Side-chain changes in a minibinder against a ClbS/DfsB family protein

The surface covered by the binder was a largely helical patch of aromatic and aliphatic side chains, bordered by glutamates and a basic loop. It belonged to a ClbS/DfsB family four-helix bundle protein from Chloroflexota. All structures and binding outcomes were computed from modelled interfaces, and none was measured.

Target sequence: MDKANVLEKMQAERAKLDGLLATLSAEQMCQTTLENEWSVKDVLAHIAVWERRCVGWIQAGLRGEKPDKPEQGYTWEDLVTLNEKTFLENRGRTLNDVQADSRLAYQQLLEQVQALSEDDITNPQRFPWTKRHGLVPYIAANSYEHYQEHFAQIHKWLADEMMQA

Starting binder, 63 residues: PFFRHIFMFFYLEFGDEGDEGETEDERAERIAEKVISVLARLGLYDEIPKFRRWFADFMRKRR

Modelled complex:
Amino acid sequence: MDKANVLEKMQAERAKLDGLLATLSAEQMCQTTLENEWSVKDVLAHIAVWERRCVGWIQAGLRGEKPDKPEQGYTWEDLVTLNEKTFLENRGRTLNDVQADSRLAYQQLLEQVQALSEDDITNPQRFPWTKRHGLVPYIAANSYEHYQEHFAQIHKWLADEMMQA
Amino acid sequence: PFFRHIFMFFYLEFGDEGDEGETEDERAERIAEKVISVLARLGLYDEIPKFRRWFADFMRKRR
Repeated sequence: MDKANVLEKMQAERAKLDGLLATLSAEQMCQTTLENEWSVKDVLAHIAVWERRCVGWIQAGLRGEKPDKPEQGYTWEDLVTLNEKTFLENRGRTLNDVQADSRLAYQQLLEQVQALSEDDITNPQRFPWTKRHGLVPYIAANSYEHYQEHFAQIHKWLADEMMQA
Repeated sequence: PFFRHIFMFFYLEFGDEGDEGETEDERAERIAEKVISVLARLGLYDEIPKFRRWFADFMRKRR
């Protein structure tokens, strides 16, 4: 995929997610009835954390450094534990703070990708820490694929809630 | 938890550890077993059947 295609997918899938979120009341967004007792608010905070991690990984790569993936002090085998840790750390935040953070984190990742060259995006050897995959799968996993997964989760949850009403 | 998210990162980070000649389906299955091993180590035994169902559906939809 080229840079224009990546940006198009990021924007299109984020717009779909935001469109669904705009149909929810503040009460609905804070209900802890999603899978594993998460709320939509918790999902937004979770997405924002990953968007910012992705920005950090790209910035480290641009400095010629190997990023600490997924986060300093954690291995990929710790991913379930890491996701739970960030969920607990963010759960007490207000909806307004999380919504503002969600918008800002998305914009930061979008702006970071916009600032990359075509070679930064398309050359699989540009950032050695991406191994042979190149940067695109890492952007996808932290943006449009992540938005798609949570769109489907929230959409199904909302449909199930309405059927039980 | 968010099985696709976890699976995709494991695929990216551990996918190259397979034997030469590994097919894409064999790689995906090996990575799925790695996720299951982590769930078991964490004592999340109720999540394992849920992940297996998610993975079966994920593999069918890859086409």

The binder's first helix lay across target Trp50, Trp76 and Leu79, reaching from Glu145 and Glu149 to the loop around His133. Its second helix met target Glu77 and Val80. Each trial altered the current lead, meaning the best binder so far, and was compared with it.

Trial 1 put leucine in place of Phe2, aspartate in place of Glu13 and phenylalanine in place of Leu39. With these applied, predicted binding went down. In the N-terminal loop, Leu2 lost the ring's contacts with target Trp38 and Gln153, whereas Asp13 kept its predecessor's partners and Phe39 settled against target Val80. No single change could be blamed, and the starting design was retained.

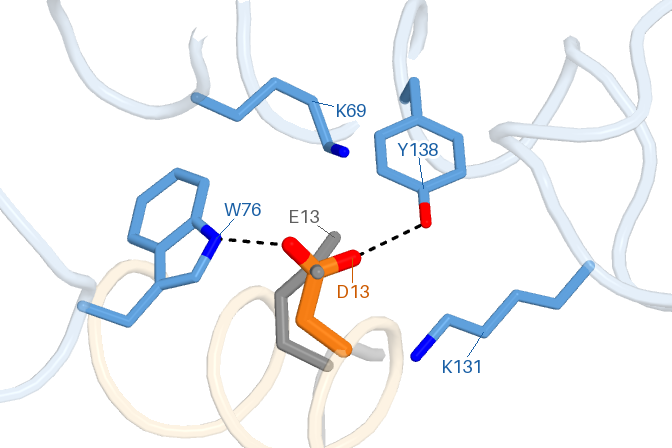
Aspartate in place of Glu13, with the old side chain gray, the new one orange, and target Lys69, Trp76, Lys131 and Tyr138 blue. Here and below, any dashes link polar atoms that lie close in one sampled model; some don't hold up in repeat predictions, and the text doesn't count them.

In trial 2, the verdict on tyrosine in place of Arg4 and arginine in place of Met8 was improved predicted binding. Tyr4 hydrogen-bonded to target Glu145, while the salt bridge to that glutamate moved one helical turn to Arg8, where methionine had only grazed it. The carboxylate probably benefited from having both partners. This became the current lead.

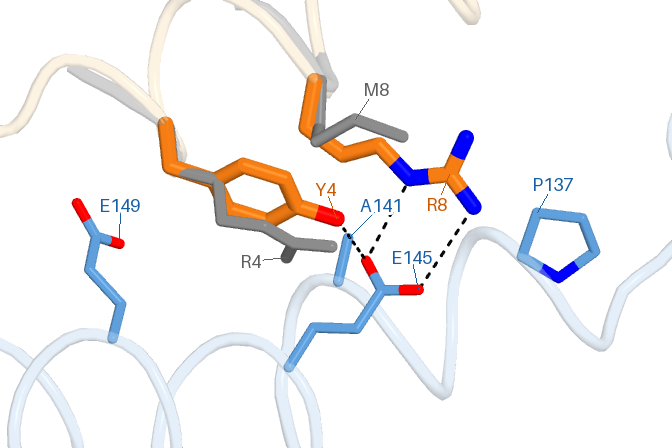
Tyrosine in place of Arg4 and arginine in place of Met8, near target Glu145 and Glu149.

In trial 3, leucine in place of Ile6, serine in place of Phe9 and threonine in place of Arg27 were predicted to strengthen binding. Leu6 reached target Val80 as well as Leu79, and Thr27, in the second helix, removed a positive charge beside target Arg132. Ser9 gave up broad aromatic packing and touched only target Trp76, while binder His5 switched its hydrogen bond from target Trp50 to Asn142. Less repulsion or crowding may have outweighed the lost packing. All three changes were kept.

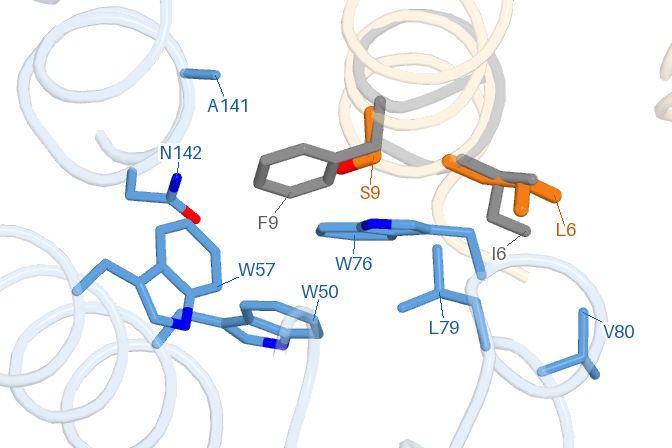
Serine in place of Phe9 and leucine in place of Ile6, near target Trp50, Trp76, Leu79 and Val80.

In trial 4, methionine in place of Phe2 and tyrosine in place of Leu12 made the modelled binder stick far less tightly. Met2 left the ring's site for target Asn83. In the first helix, Tyr12 lost backbone hydrogen bonds with target His133 and Tyr138, suggesting that the larger side chain fitted poorly. Neither was kept.

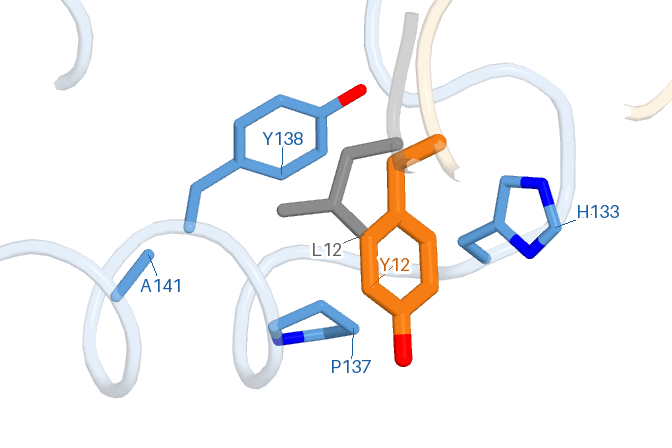
Tyrosine in place of Leu12, near target His133, Pro137 and Tyr138.

When trial 5 applied methionine in place of Pro1 and alanine in place of Ser37, predicted binding stayed about flat. Met1 rested on target Val80, which proline had only brushed, but binder Lys34 lost its salt bridge to target Glu77. Position 37 made no lasting contact in either form. The current lead stood.

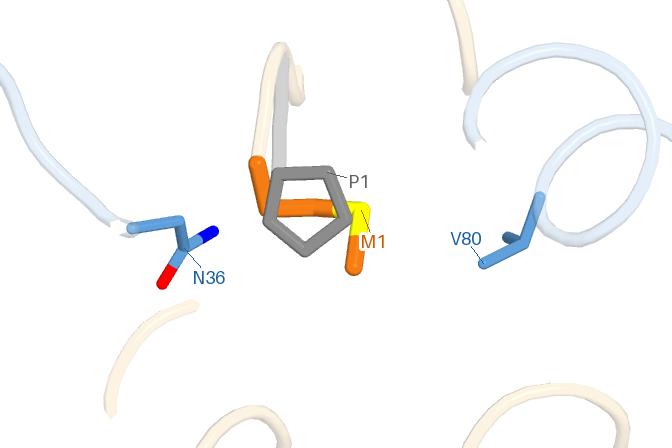
Methionine in place of Pro1, near target Asn36 and Val80.

Trial 6 combined methionine in place of Pro1, tryptophan in place of Phe14, and isoleucine in place of both Val35 and Leu42. The verdict was improved predicted binding. Met1 met target Val80 and made a backbone hydrogen bond with target Asn36. Trp14 retained contact with target Trp76 and Glu77, perhaps covering them better with its larger ring. Ile42 stayed on target Val80, and Ile35 lay outside the interface. All four were carried forward.

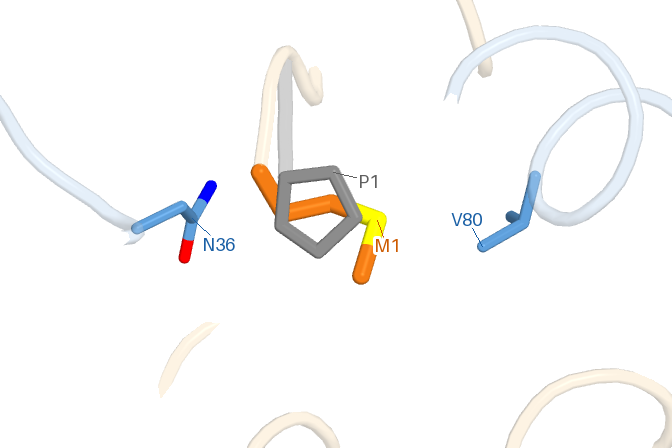
Methionine in place of Pro1, beside target Asn36 and Val80.

In trial 7, glycine in place of Phe2 and leucine in place of Phe3 were predicted to leave binding essentially unchanged. Leu3 preserved the backbone hydrogen bond with target Glu149. Gly2 surrendered packing against target Trp38, His46, His150 and Gln153, and the contacts did not explain why that cost so little. The current lead stood.

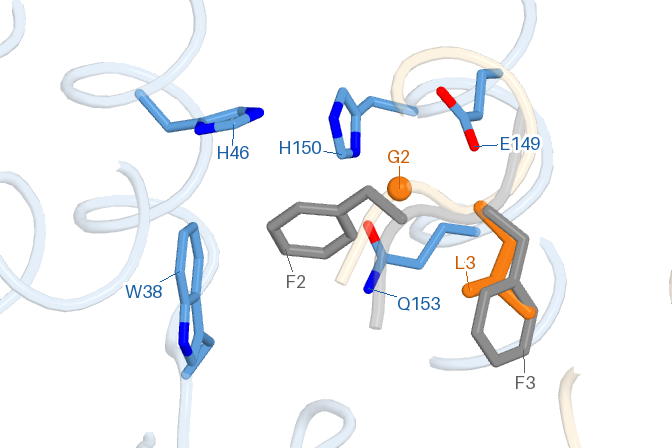
Glycine in place of Phe2 and leucine in place of Phe3, near target Trp38, His46, Glu149 and His150.

Trial 8 put arginine in place of Leu6, tyrosine in place of Arg8, phenylalanine in place of Leu12 and histidine in place of Leu39. Put simply, the binder was expected to stick far less tightly, and it was dropped. It could not be placed reliably, so its contacts were unknown. A charge facing target Leu79 and Val80, and removal of the salt bridge to target Glu145, were plausible costs.

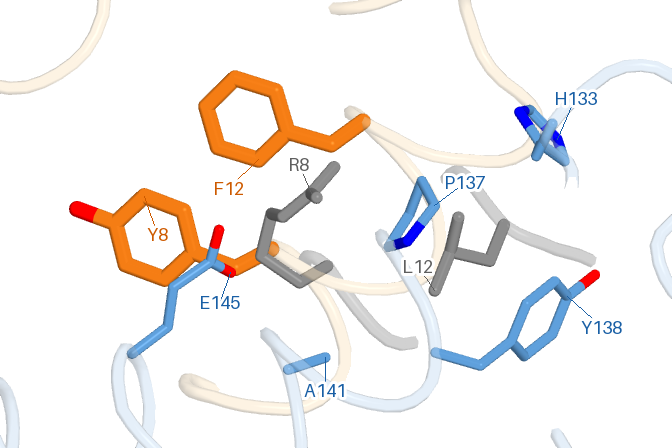
Phenylalanine in place of Leu12 and tyrosine in place of Arg8, overlaid on the earlier pose near target His133, Tyr138 and Glu145.

Trial 9 applied aspartate in place of Tyr4, alanine in place of Ser9, isoleucine in place of Leu44 and aspartate in place of Glu47, and predicted binding went down sharply. Asp4 lost the hydrogen bond to target Glu145 and sat near target Glu149, probably repelling it. Ala9 still touched target Trp76, and the other two positions were peripheral. None was kept.

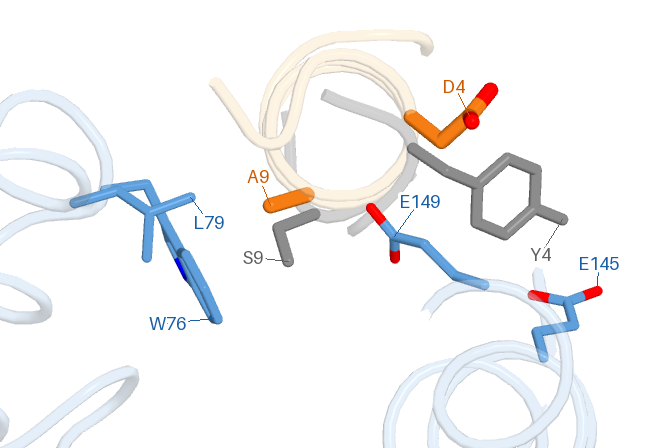
Aspartate in place of Tyr4 and alanine in place of Ser9, near target Trp76, Glu145 and Glu149.

Trial 10 put glutamine in place of Phe3, tyrosine in place of Leu12, glycine in place of Val38 and glutamate in place of Leu44. The verdict was greatly reduced predicted binding, and the set was discarded. No dependable arrangement emerged. Tyrosine may have disturbed the fit at target His133, while glycine removed a side chain that had met target Glu77 and may have loosened the second helix.

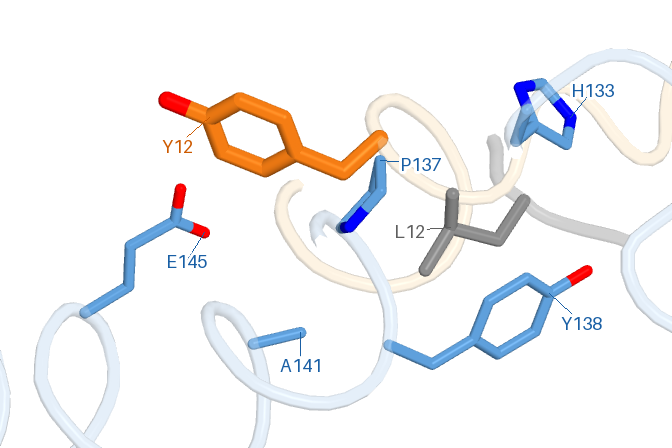
Tyrosine in place of Leu12, overlaid on the earlier pose near target His133, Pro137 and Tyr138.

In trial 11, lysine in place of Leu6 and isoleucine in place of Phe10 were predicted to weaken binding greatly. Lys6 left target Val80 and hydrogen-bonded to target Ala141 and Asn142, Ile10 lost target Trp76, and binder Tyr4 lost target Glu145. The new bonds apparently could not offset a charge among hydrophobic residues and a missing ring. Both changes were dropped.

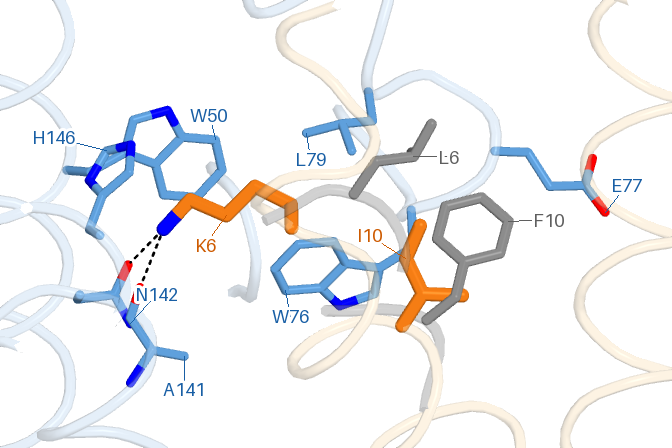
Lysine in place of Leu6 and isoleucine in place of Phe10, near target Trp50, Trp76, Leu79 and Asn142.

In trial 12, tryptophan in place of Met1, glutamate in place of Tyr4, and tyrosine in place of both Phe10 and Leu12 made the modelled binder stick far less tightly. Its placement was uncertain, but it repeated two suspect features: an acid at the position facing target Glu149, and a ring where leucine had fitted against target His133. It was not retained.

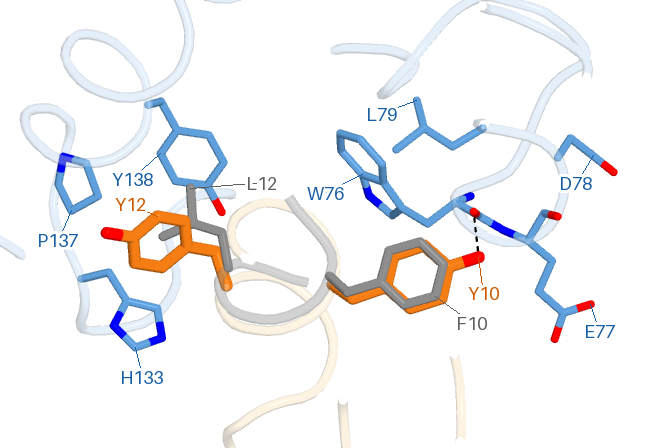
Tyrosine in place of Leu12 and Phe10, near target Trp76, Leu79, His133 and Tyr138.

When trial 13 applied phenylalanine in place of Tyr4, asparagine in place of Phe10, lysine in place of Leu12 and serine in place of Asp16, predicted binding fell steeply. No trustworthy complex was obtained. Polar residues at positions 10 and 12 presumably suited target Trp76, Leu79 and Pro137 poorly, and Phe4 lacked a hydroxyl for target Glu145. The current lead stood.

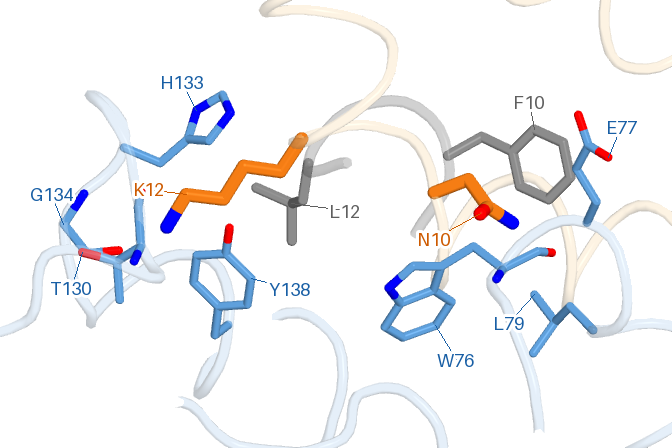
Lysine in place of Leu12 and asparagine in place of Phe10, overlaid on the earlier pose near target Trp76, Leu79 and His133.

Trial 14 put aspartate in place of Glu20, leucine in place of both Ile36 and Ile42, and phenylalanine in place of Leu39. The verdict was roughly unchanged predicted binding. Positions 20 and 36 remained off the interface, Phe39 only skimmed target Val80, and Leu42 covered it as isoleucine had. None was adopted.

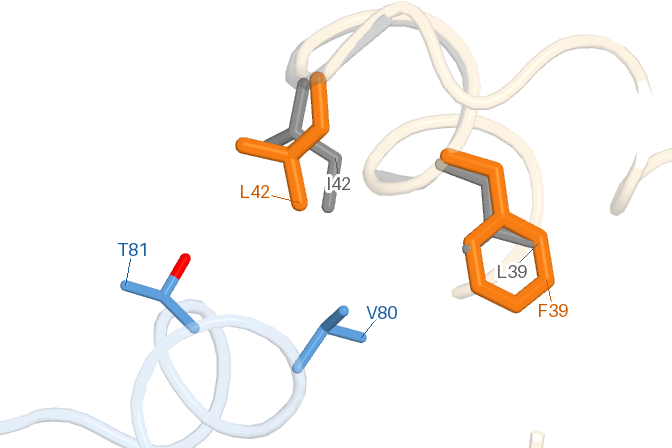
Leucine in place of Ile42 and phenylalanine in place of Leu39, near target Val80 and Thr81.

In trial 15, leucine in place of Glu13, glutamate in place of Asp16 and threonine in place of Ile42 were predicted to weaken binding greatly. Leu13 lost the salt bridge and backbone hydrogen bond with target Lys131, and the smaller, polar Thr42 lost target Val80. These losses probably outweighed a new hydrogen bond from Glu16, in the binder's loop, to the backbone of target Arg132. The set was dropped.

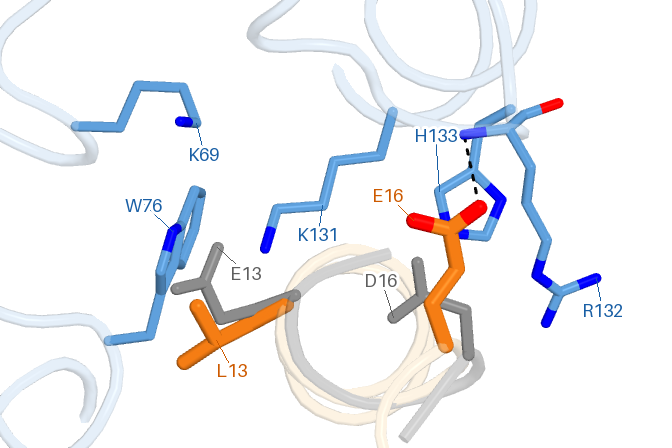
Leucine in place of Glu13 and glutamate in place of Asp16, near target Trp76, Lys131 and Arg132.

In trial 16, tyrosine in place of Ser9, histidine in place of Phe10, and leucine in place of both Val38 and Ile42 made the modelled binder stick much less tightly. Tyr9 regained broad packing and hydrogen-bonded to target Asn142, but binder His5 lost its own bond there. His10 set a more polar ring against target Trp76 and Leu79, and Leu38 drew away from target Glu77. Bulk at position 9 may have shifted the helix. None was kept.

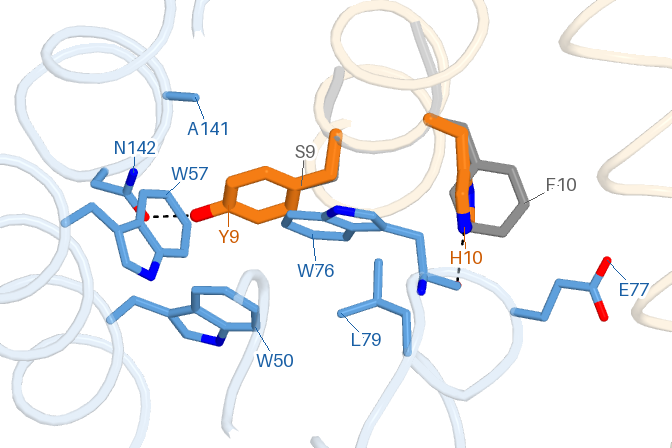
Tyrosine in place of Ser9 and histidine in place of Phe10, near target Trp50, Trp76, Leu79 and Asn142.

Trial 17 applied tyrosine in place of Arg8, glutamine in place of Lys34, methionine in place of Arg41 and leucine in place of Glu47, and predicted binding went far down. Position 8 lost its salt bridge to target Glu145, and positions 34 and 41 lost theirs to target Glu77, suggesting that these charge pairs mattered collectively. The changes were discarded.

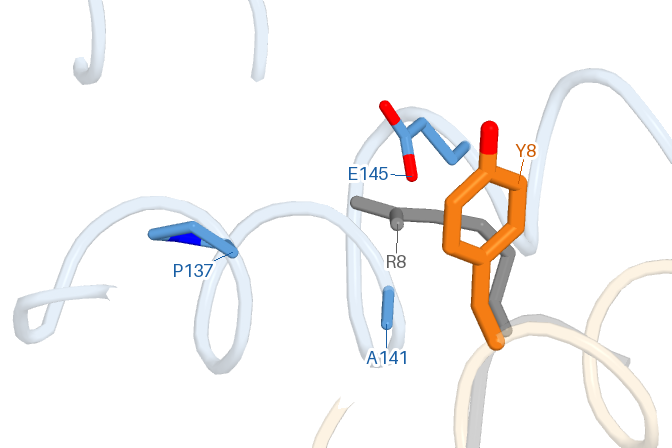
Tyrosine in place of Arg8, near target Pro137, Ala141 and Glu145.

The best design was that of trial 6, which also carried the changes from trials 2 and 3. It was predicted to bind far better than the start, and its interface was modelled with confidence.

Final sequence: MFFYHLFRSFYLEWGDEGDEGETEDETAERIAEKIISVLARIGLYDEIPKFRRWFADFMRKRR

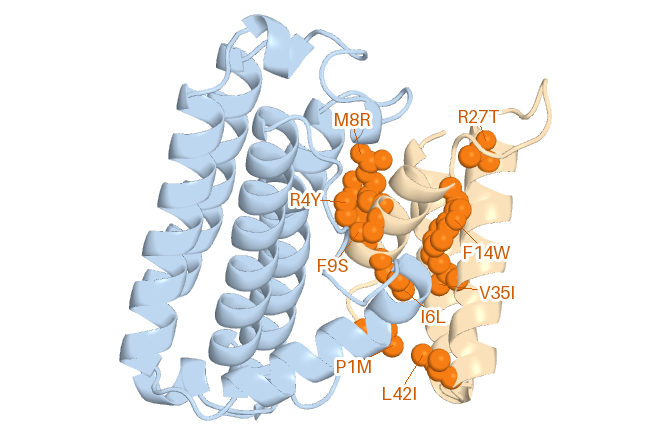
The whole final complex, with the target pale blue, the binder pale orange and side chains that differ from the start as orange spheres.

Overall, the predictions favored a first helix with leucine at position 6 against target Leu79 and Val80, aromatic rings at 10 and 14 against target Trp76, and leucine at 12 against target His133, Pro137 and Tyr138. Around this core, they favored His5 beside a small Ser9, Tyr4 and Arg8 for target Glu145, and Glu13 for target Lys131. The second helix supplied Lys34 and Arg41 for target Glu77, and isoleucine or leucine at 42 for target Val80. Binder Phe2 appeared dispensable in one combination despite its extensive contacts.

The predictions disfavored acids at position 4, positive charges at 6, replacement of Phe10 or Leu12, and removal of the basic residues facing the target's glutamates. Because every trial combined changes, each of these preferences remained an inference.